# Designing a minibinder against the S4 domain-containing protein YaaA

Target, YaaA from Streptococcus: MNYKLFDEFITLQALFKELGIIHSGGAIKTFLLENQVVVNDEPEARRGRKLRVGDEIKVIGTEDVITILQPSPEEIKEHQADKLEKERVAQLVKKLNQEQKKHSKTKKEENKRKPIRFPGT

Starting binder: QLSLAERYRMSPEDRREYIELLEEFGDEDDEIESAAIIYFQLKLEPGGPEEYRRRAERALPEELRRKLEALVERVRRAREEREARQ

Predicted starting complex, target first:
Amino acid sequence: MNYKLFDEFITLQALFKELGIIHSGGAIKTFLLENQVVVNDEPEARRGRKLRVGDEIKVIGTEDVITILQPSPEEIKEHQADKLEKERVAQLVKKLNQEQKKHSKTKKEENKRKPIRFPGT
Amino acid sequence: QLSLAERYRMSPEDRREYIELLEEFGDEDDEIESAAIIYFQLKLEPGGPEEYRRRAERALPEELRRKLEALVERVRRAREEREARQ
Repeated sequence: MNYKLFDEFITLQALFKELGIIHSGGAIKTFLLENQVVVNDEPEARRGRKLRVGDEIKVIGTEDVITILQPSPEEIKEHQADKLEKERVAQLVKKLNQEQKKHSKTKKEENKRKPIRFPGT
Repeated sequence: QLSLAERYRMSPEDRREYIELLEEFGDEDDEIESAAIIYFQLKLEPGGPEEYRRRAERALPEELRRKLEALVERVRRAREEREARQ
């Protein structure tokens, strides 16, 4: 199993969460209790252990070996493009949520200034 | 190939005690937490480099080490009893 690292490092906890080995960061303590983990053939149980390109992570008793790899130049360009698109989408969502809050706040203020009264009641 | 937990069949109570020890002694210090986990694992499955076990043991507060040793013995005994019935 290979992991392409686009940042300077990834922590052991974050790696296992991203690969689906644990479903949440809070599961790391139980996982490390029940499973022997080695990094470059050394026992490791620090959830915040920084892992870098070239590191090899094994969970003893499994066949899986995780190798931290440097992405190719093409992968780096694609990653950067995806990151910019995510930022663009996130700003759009933020703007839409702010517009939704404006409409909701306006309706709420009208209701406070005028008691809600239905015809026929 | 079985995980460590499956080979030693830790009860829910033993798992809870272990987690509580890590929270009591190691929650504020990643080094103590890591040393406790490494010490526990290497005591249950000896045969790794003894240097790492000794380093972990030296990093543990004495009270934590004693409680971990008691837990290791309890878990190991349960495994031996299970294997004797096979």

All structures and effects described here are predictions from a structural model, likely but not experimentally verified.

## R15→L + I37→F

Binder R15, in helix 1, formed a salt bridge with target E34, while binder I37, in helix 2, rested against target L32 and A45. The mutant underperformed the start by a wide margin in silico and could not be placed reliably on the target. Leucine cannot pair with a carboxylate, and phenylalanine may have been too bulky.

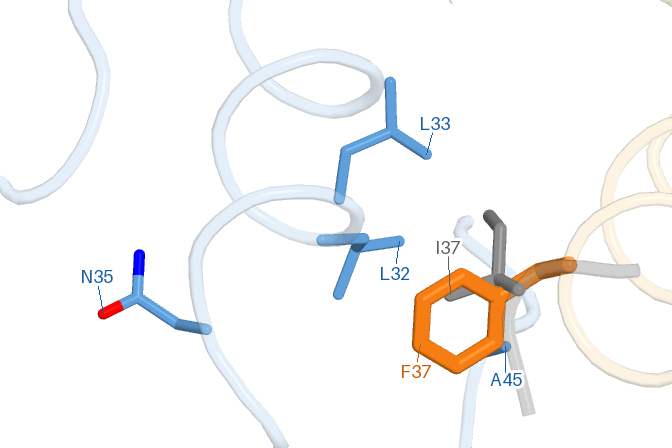
I37→F near target L32, L33, N35 and A45, with the old side chain gray, the new one orange and target residues blue. In every panel, a dashed line is a polar contact in that particular model; some don't hold up in repeat predictions, and the text doesn't count them.

## I37→Y + Q41→N

The start's I37 was now changed along with its helix 2 neighbor Q41, which hydrogen-bonded to the backbone of target L32 and N35 and lay against Q36. The calculation strongly disfavored this pair, leaving the binding mode uncertain. Another ring at 37 may have crowded the site, or the shorter asparagine may have fallen short of the backbone.

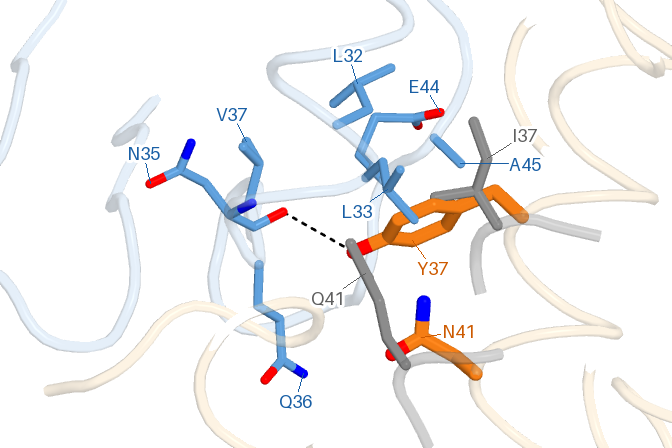
I37→Y + Q41→N beside target L32, L33, N35, Q36 and A45.

## Y18→F + Y52→F

Binder Y18, in helix 1, contacted target L33. Binder Y52, in helix 3, lay across target E42 and P43 and hydrogen-bonded to E42. Predicted affinity rose, and this mutant became the current lead.

Both rings kept their packing, although the hydrogen bond was lost. Binder D30 gained a salt bridge with target R47 and a hydrogen bond to the G48 backbone. The rings apparently mattered more than their hydroxyls.

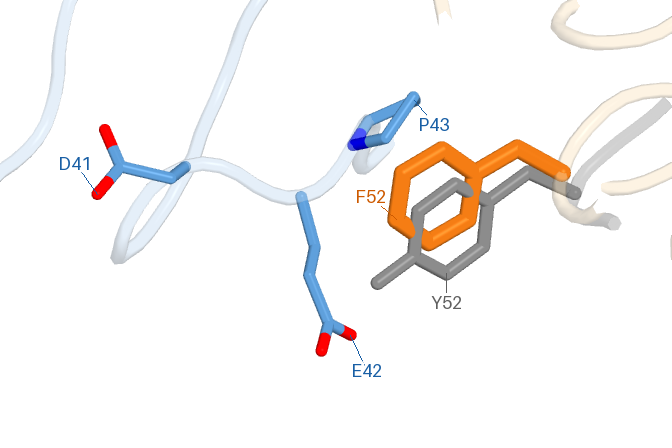
Y52→F beside target D41, E42 and P43.

## R7→Y + E45→D

Binder loop residues R7 and E45 each only grazed target Q36. Their replacement was predicted to destabilize the complex greatly, and no dependable arrangement emerged. Such faint original contacts do not explain the loss.

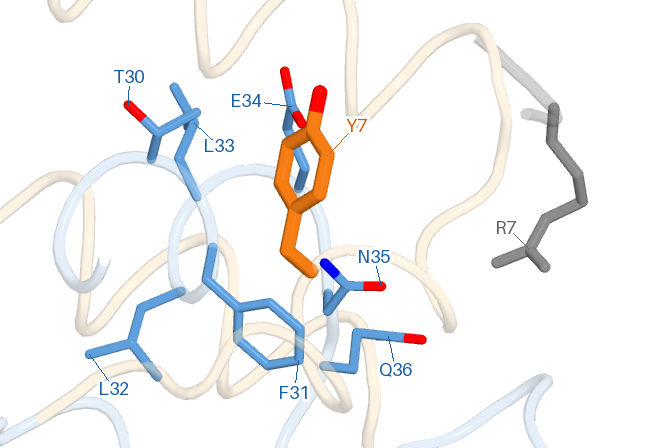
R7→Y, overlaid on the earlier design's pose, near target residues T30 through Q36.

## A5→K + S34→Q

Binder A5, in a loop, touched target E34 and shared a backbone hydrogen bond with it. In the current lead, S34 of helix 2 nestled against target A45 and R46, hydrogen-bonding to their backbone. Predicted affinity fell sharply, with no trustworthy pose. Glutamine may have been too long for serine's close approach, though the lysine could also have contributed.

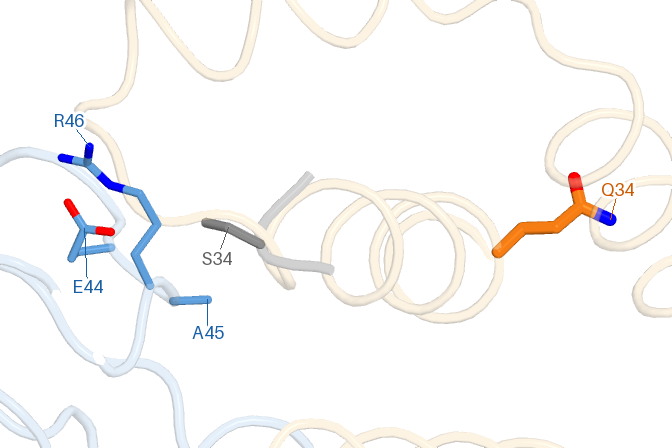
S34→Q, overlaid on the earlier design's pose, beside target E44, A45 and R46.

## S34→F + E45→N

These edits replaced binder S34, with its hydrogen bonds to the target backbone, and binder E45, at the fringe of target Q36. The mutant was heavily disfavored by the calculation, and its position was unresolved. Phenylalanine lacks a hydroxyl and needs far more room, making position 34 the likelier cause.

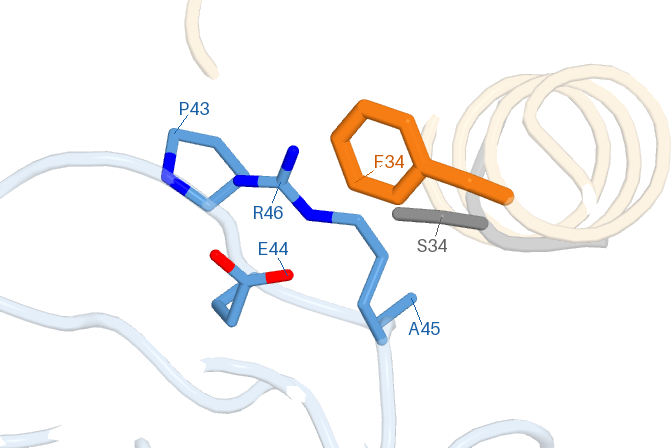
S34→F beside target P43, E44, A45 and R46.

## L4→P + A59→G

Binder L4, in a loop, brushed target L33 and E34, while A59, in helix 3, had no persistent target contact. The mutant outperformed the current lead in silico and replaced it.

P4 lightly touched target E34, N35, I60, G61 and T62, and G59 stayed out of contact. Binder Y8 now met target E34, and both I37 and Q41 reached target L33. Binder A5 lost its packing against target E34, and binder E33 its salt bridge to K29. Proline may have settled the loop, but its effect was not isolated.

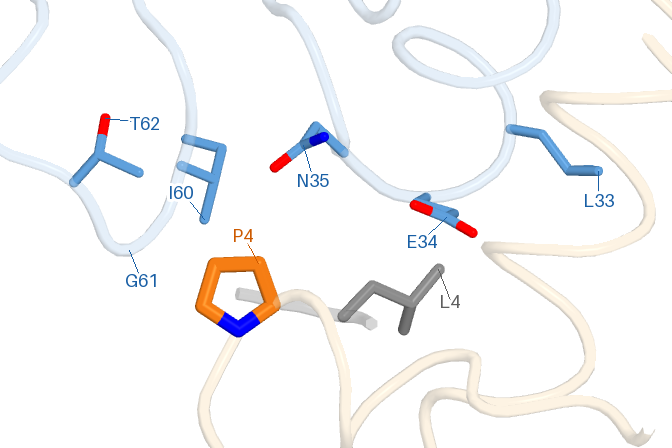
L4→P near target L33, E34, N35, I60, G61 and T62.

## Y8→F + E45→I

Binder loop residue Y8 leaned on target E34, and binder E45 still skimmed Q36. The calculation favored the mutant, which became the current lead with all earlier accepted edits retained.

F8 covered both target E34 and Q36, binder P4 settled against G61, and I45 remained peripheral. Losing the hydroxyl may have seated the ring better, or removing a negative charge may have helped near this acidic part of the target.

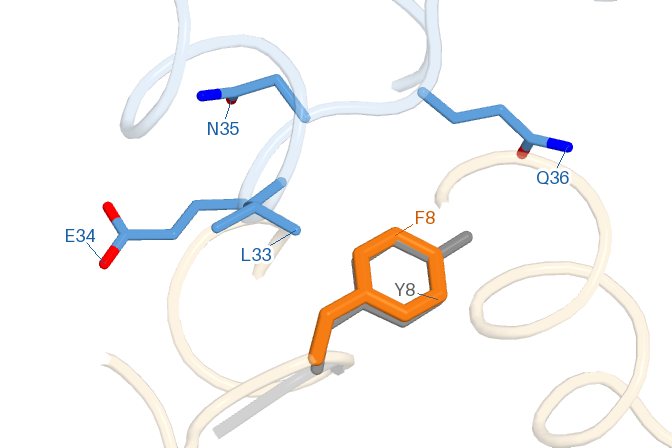
Y8→F beside target L33, E34, N35 and Q36.

## E31→D + F52→Y

Binder E31, in helix 2, paired with target R46, and binder F52 covered E42 and P43. Predicted affinity was lower than for the current lead.

D31 kept the salt bridge, and Y52 kept the packing without regaining its hydrogen bond. The current lead's P4 contact with target G61 disappeared, as did a salt bridge from binder E23 to K29. A small shift of the whole binder might account for these distant losses.

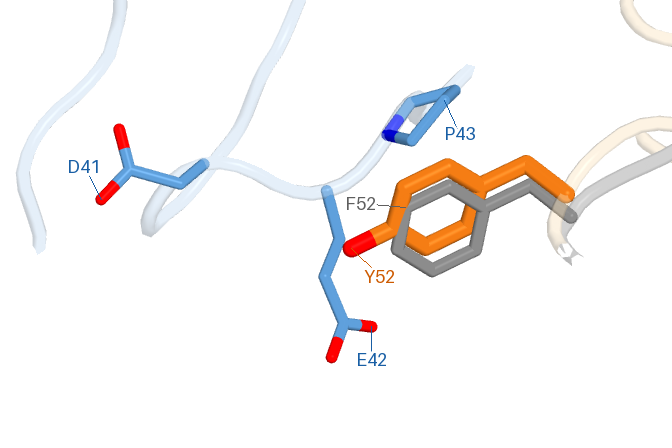
F52→Y beside target D41, E42 and P43.

## M10→Q + I38→V

Binder M10, in a loop, touched target L33, while I38, in helix 2, sat against target P43 and E44. This mutant badly underperformed in silico and yielded no reliable complex. A polar amide suits leucine poorly and valine has less reach, so either edit could have weakened nonpolar packing.

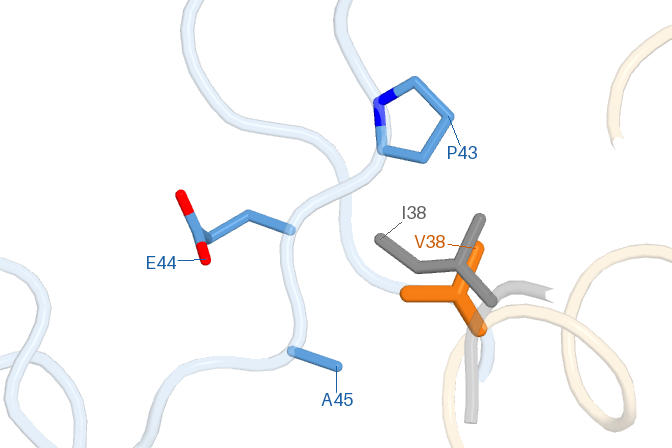
I38→V, overlaid on the earlier design's pose, beside target P43, E44 and A45.

## I19→V + F52→Y

Binder I19, in helix 1, lay along target K29, and F52 rested on target E42 and P43. Predicted affinity dropped steeply.

V19 left K29 and only brushed target L33. Y52 kept its packing, but the salt bridge from binder R55 to target E42 was lost. Both mutants that restored this tyrosine lost ground, consistent with a preference for phenylalanine, though neither tested it alone.

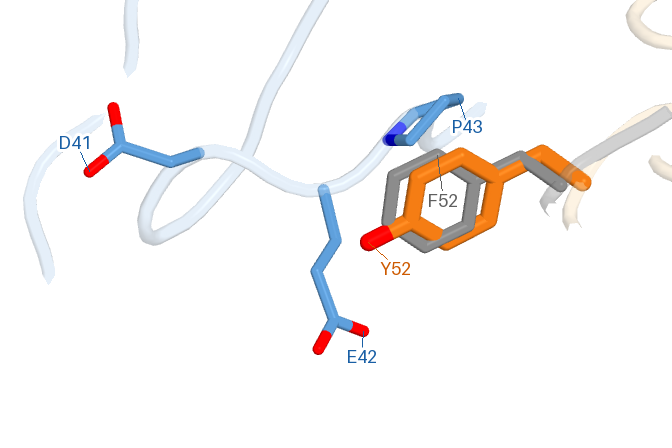
F52→Y with target D41, E42 and P43.

## F18→G + E33→K

Binder F18 contacted target L33, and binder E33, in helix 2, bridged both K29 and R47 in the current lead. The edits were predicted to destabilize the complex severely.

G18 scarcely reached L33, and K33 brought a positive charge close to K29 and R47. Binder L22 gained contacts with target K29 and L33, but I19 and E23 lost theirs with K29. Repulsion and the missing ring probably both hurt.

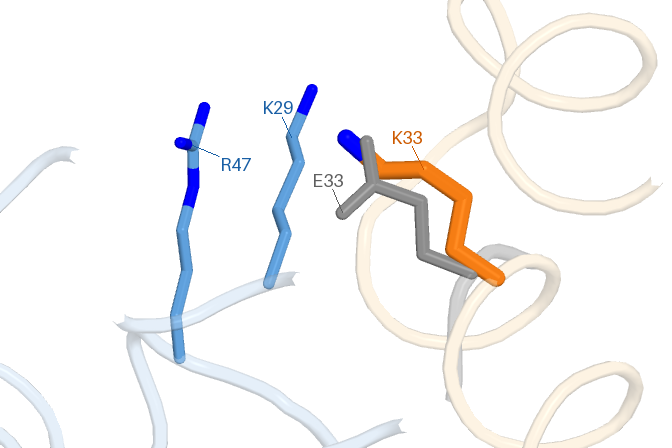
E33→K near target K29 and R47.

## F8→S + Q41→I

Binder F8 covered target E34 and Q36, while binder Q41 hydrogen-bonded to the backbone of target L32, L33 and N35. The calculation strongly disfavored the mutant and could not settle its placement. Serine offers little packing surface and isoleucine's side chain cannot hydrogen-bond, so both are plausible causes.

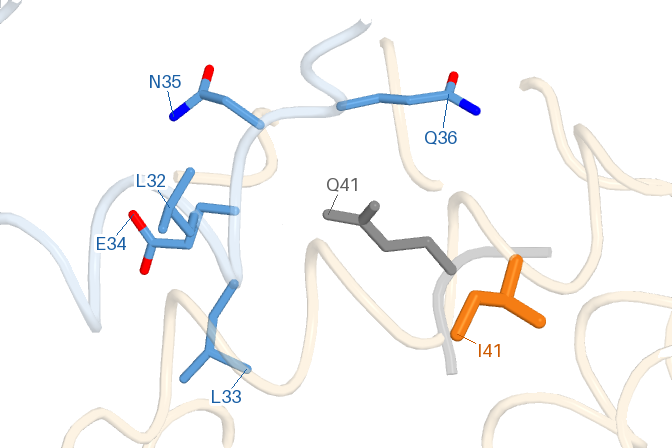
Q41→I, overlaid on the earlier design's pose, beside target residues L32 through Q36.

## R7→W + R15→Y

Binder R7 now just reached target I60, and R15 held its salt bridge to target E34. Predicted affinity was far lower.

Y15 gave up the bridge for a glancing contact with target L33. W7 lay against E34, while binder F8 moved from E34 to L33, and P4 and I19 lost their packing. The new rings seem to have rearranged this edge of the interface without replacing the charge pair.

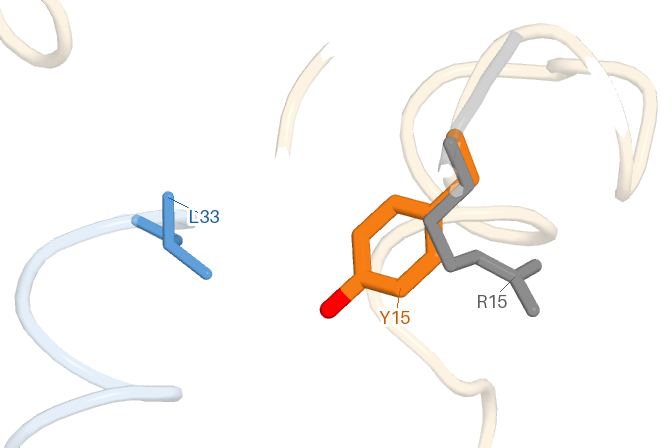
R15→Y near target L33, with the old binder overlaid on the new pose.

## R7→A + I38→F

Binder R7 was marginal, near target I60, whereas I38 fitted against target P43 and E44. The mutant greatly underperformed in silico, with no credible pose. The ring may have been too large at 38, although every mutant that changed R7 also fared badly.

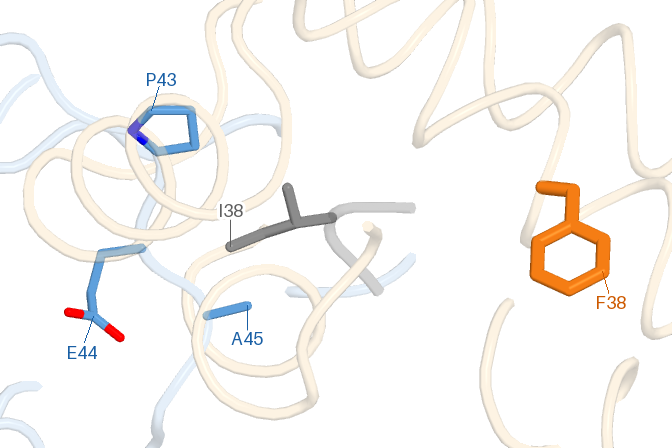
I38→F, overlaid on the earlier design's pose, beside target P43, E44 and A45.

## M10→L + I45→R

Binder M10 rested on target L33, and binder I45 lightly touched Q36. Predicted affinity fell a long way.

L10 kept the L33 contact and R45 even gained a hydrogen bond to Q36, while binder E23 lost its bridge to target K29. These contacts hardly explain so large a drop.

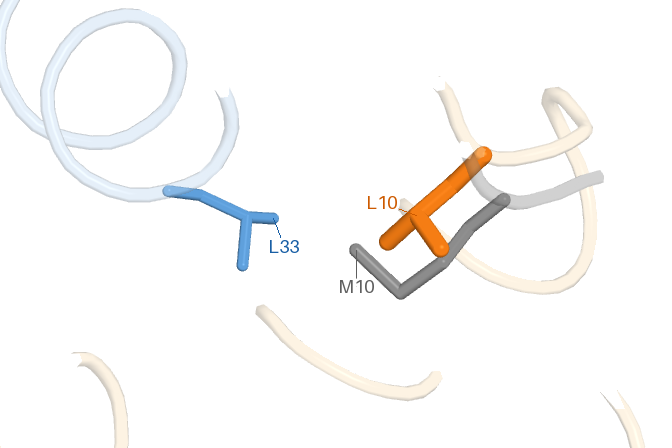
M10→L beside target L33.

## S34→T + Q41→N

Binder S34 and Q41 both hydrogen-bonded to target backbone, at A45 and R46 and at L32, L33 and N35, respectively. The pair was strongly disfavored by the calculation, and the binding mode became uncertain. Both polar groups were retained, which suggests that shape and reach mattered: threonine adds a methyl, and asparagine is shorter.

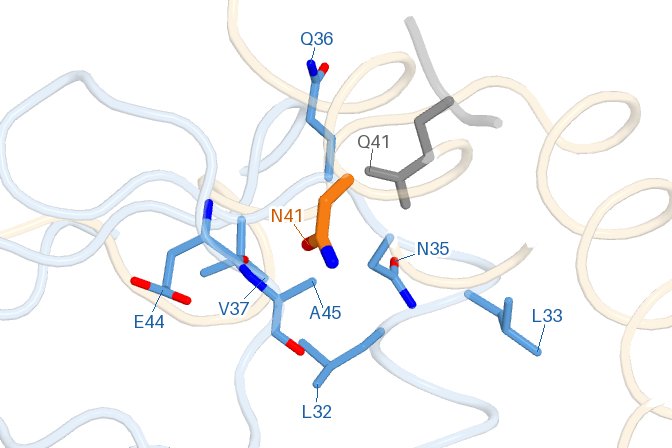
Q41→N, overlaid on the earlier design's pose, near target L32, L33, N35, Q36 and A45.

## F18→N + D30→E

Binder F18 lay against target L33. Binder loop residue D30 touched target R46, paired with R47 and hydrogen-bonded to the G48 backbone. Predicted affinity was much lower.

N18 still met L33. E30 kept the R46 contact and bonded to the backbone of R47 and G48, but the salt bridge vanished, along with binder S34's hydrogen bonds. The longer acid may have displaced the start of helix 2, and asparagine is probably a poorer partner for leucine.

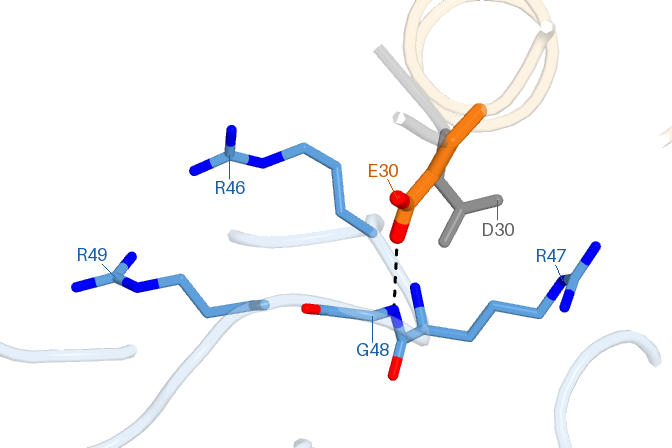
D30→E beside target R46, R47, G48 and R49.

## S34→F + I38→V

Binder S34 was bonded to the backbone of target A45 and R46, and I38, a turn away, contacted P43 and E44. The mutant fell far short of the current lead in silico.

F34 lay against target E44, A45 and R46 without serine's hydrogen bonds, and V38 only grazed A45. The ring may have held the helix away just as the shorter valine reduced its reach.

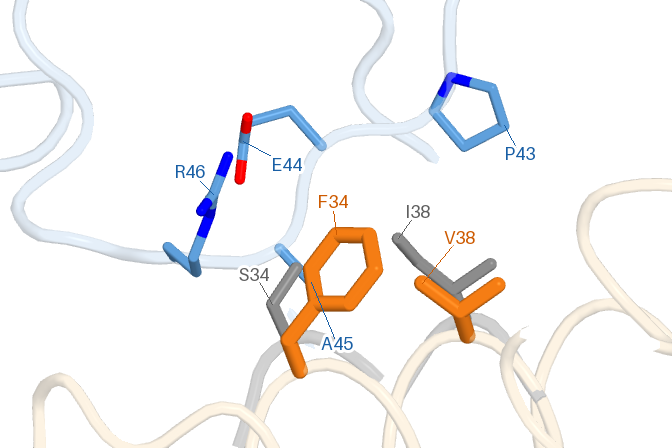
S34→F + I38→V beside target P43, E44, A45 and R46.

## The final design

The best design overall carried L4→P + Y8→F + Y18→F + E45→I + Y52→F + A59→G. It far outperformed the start in silico, with a confidently modelled interface.

Final binder: QLSPAERFRMSPEDRREFIELLEEFGDEDDEIESAAIIYFQLKLIPGGPEEFRRRAERGLPEELRRKLEALVERVRRAREEREARQ

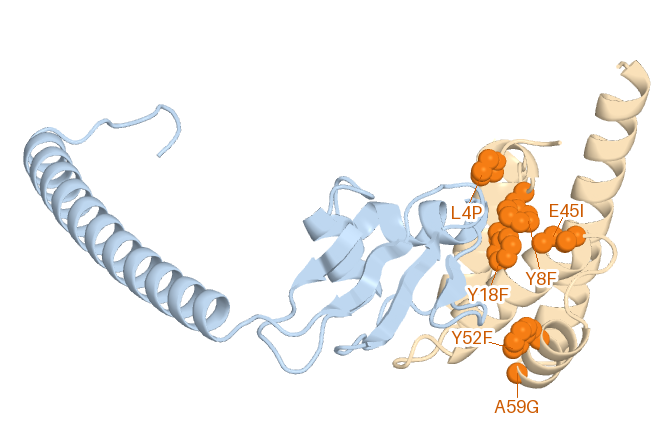
The whole final complex, with the target pale blue, the binder pale orange and side chains that differ from the start as orange spheres.

## What this target wants from a binder

Because edits came in pairs, preferences at single positions remain inferences. The predictions favor a central helix with small, polar S34 and long, polar Q41 bonding to target backbone, and with aliphatic I37 and I38 against target L32, L33 and P43 through A45. Around it, they favor nonpolar binder side chains: M10 and F18 on target L33, I19 along K29, F8 over E34 and Q36, F52 over E42 and P43, and P4 by G61.

They also favor complementary charges, with binder E23, D30, E31 and E33 facing target K29, R46 and R47, and binder R15 and R55 facing target E34 and E42. In the binder, they argue against rings at 37 or 38, anything larger than serine at 34, shorter side chains at 19, 38 or 41, loss of the rings at 8 or 18, removal of the charge at 15, and a positive charge at 33.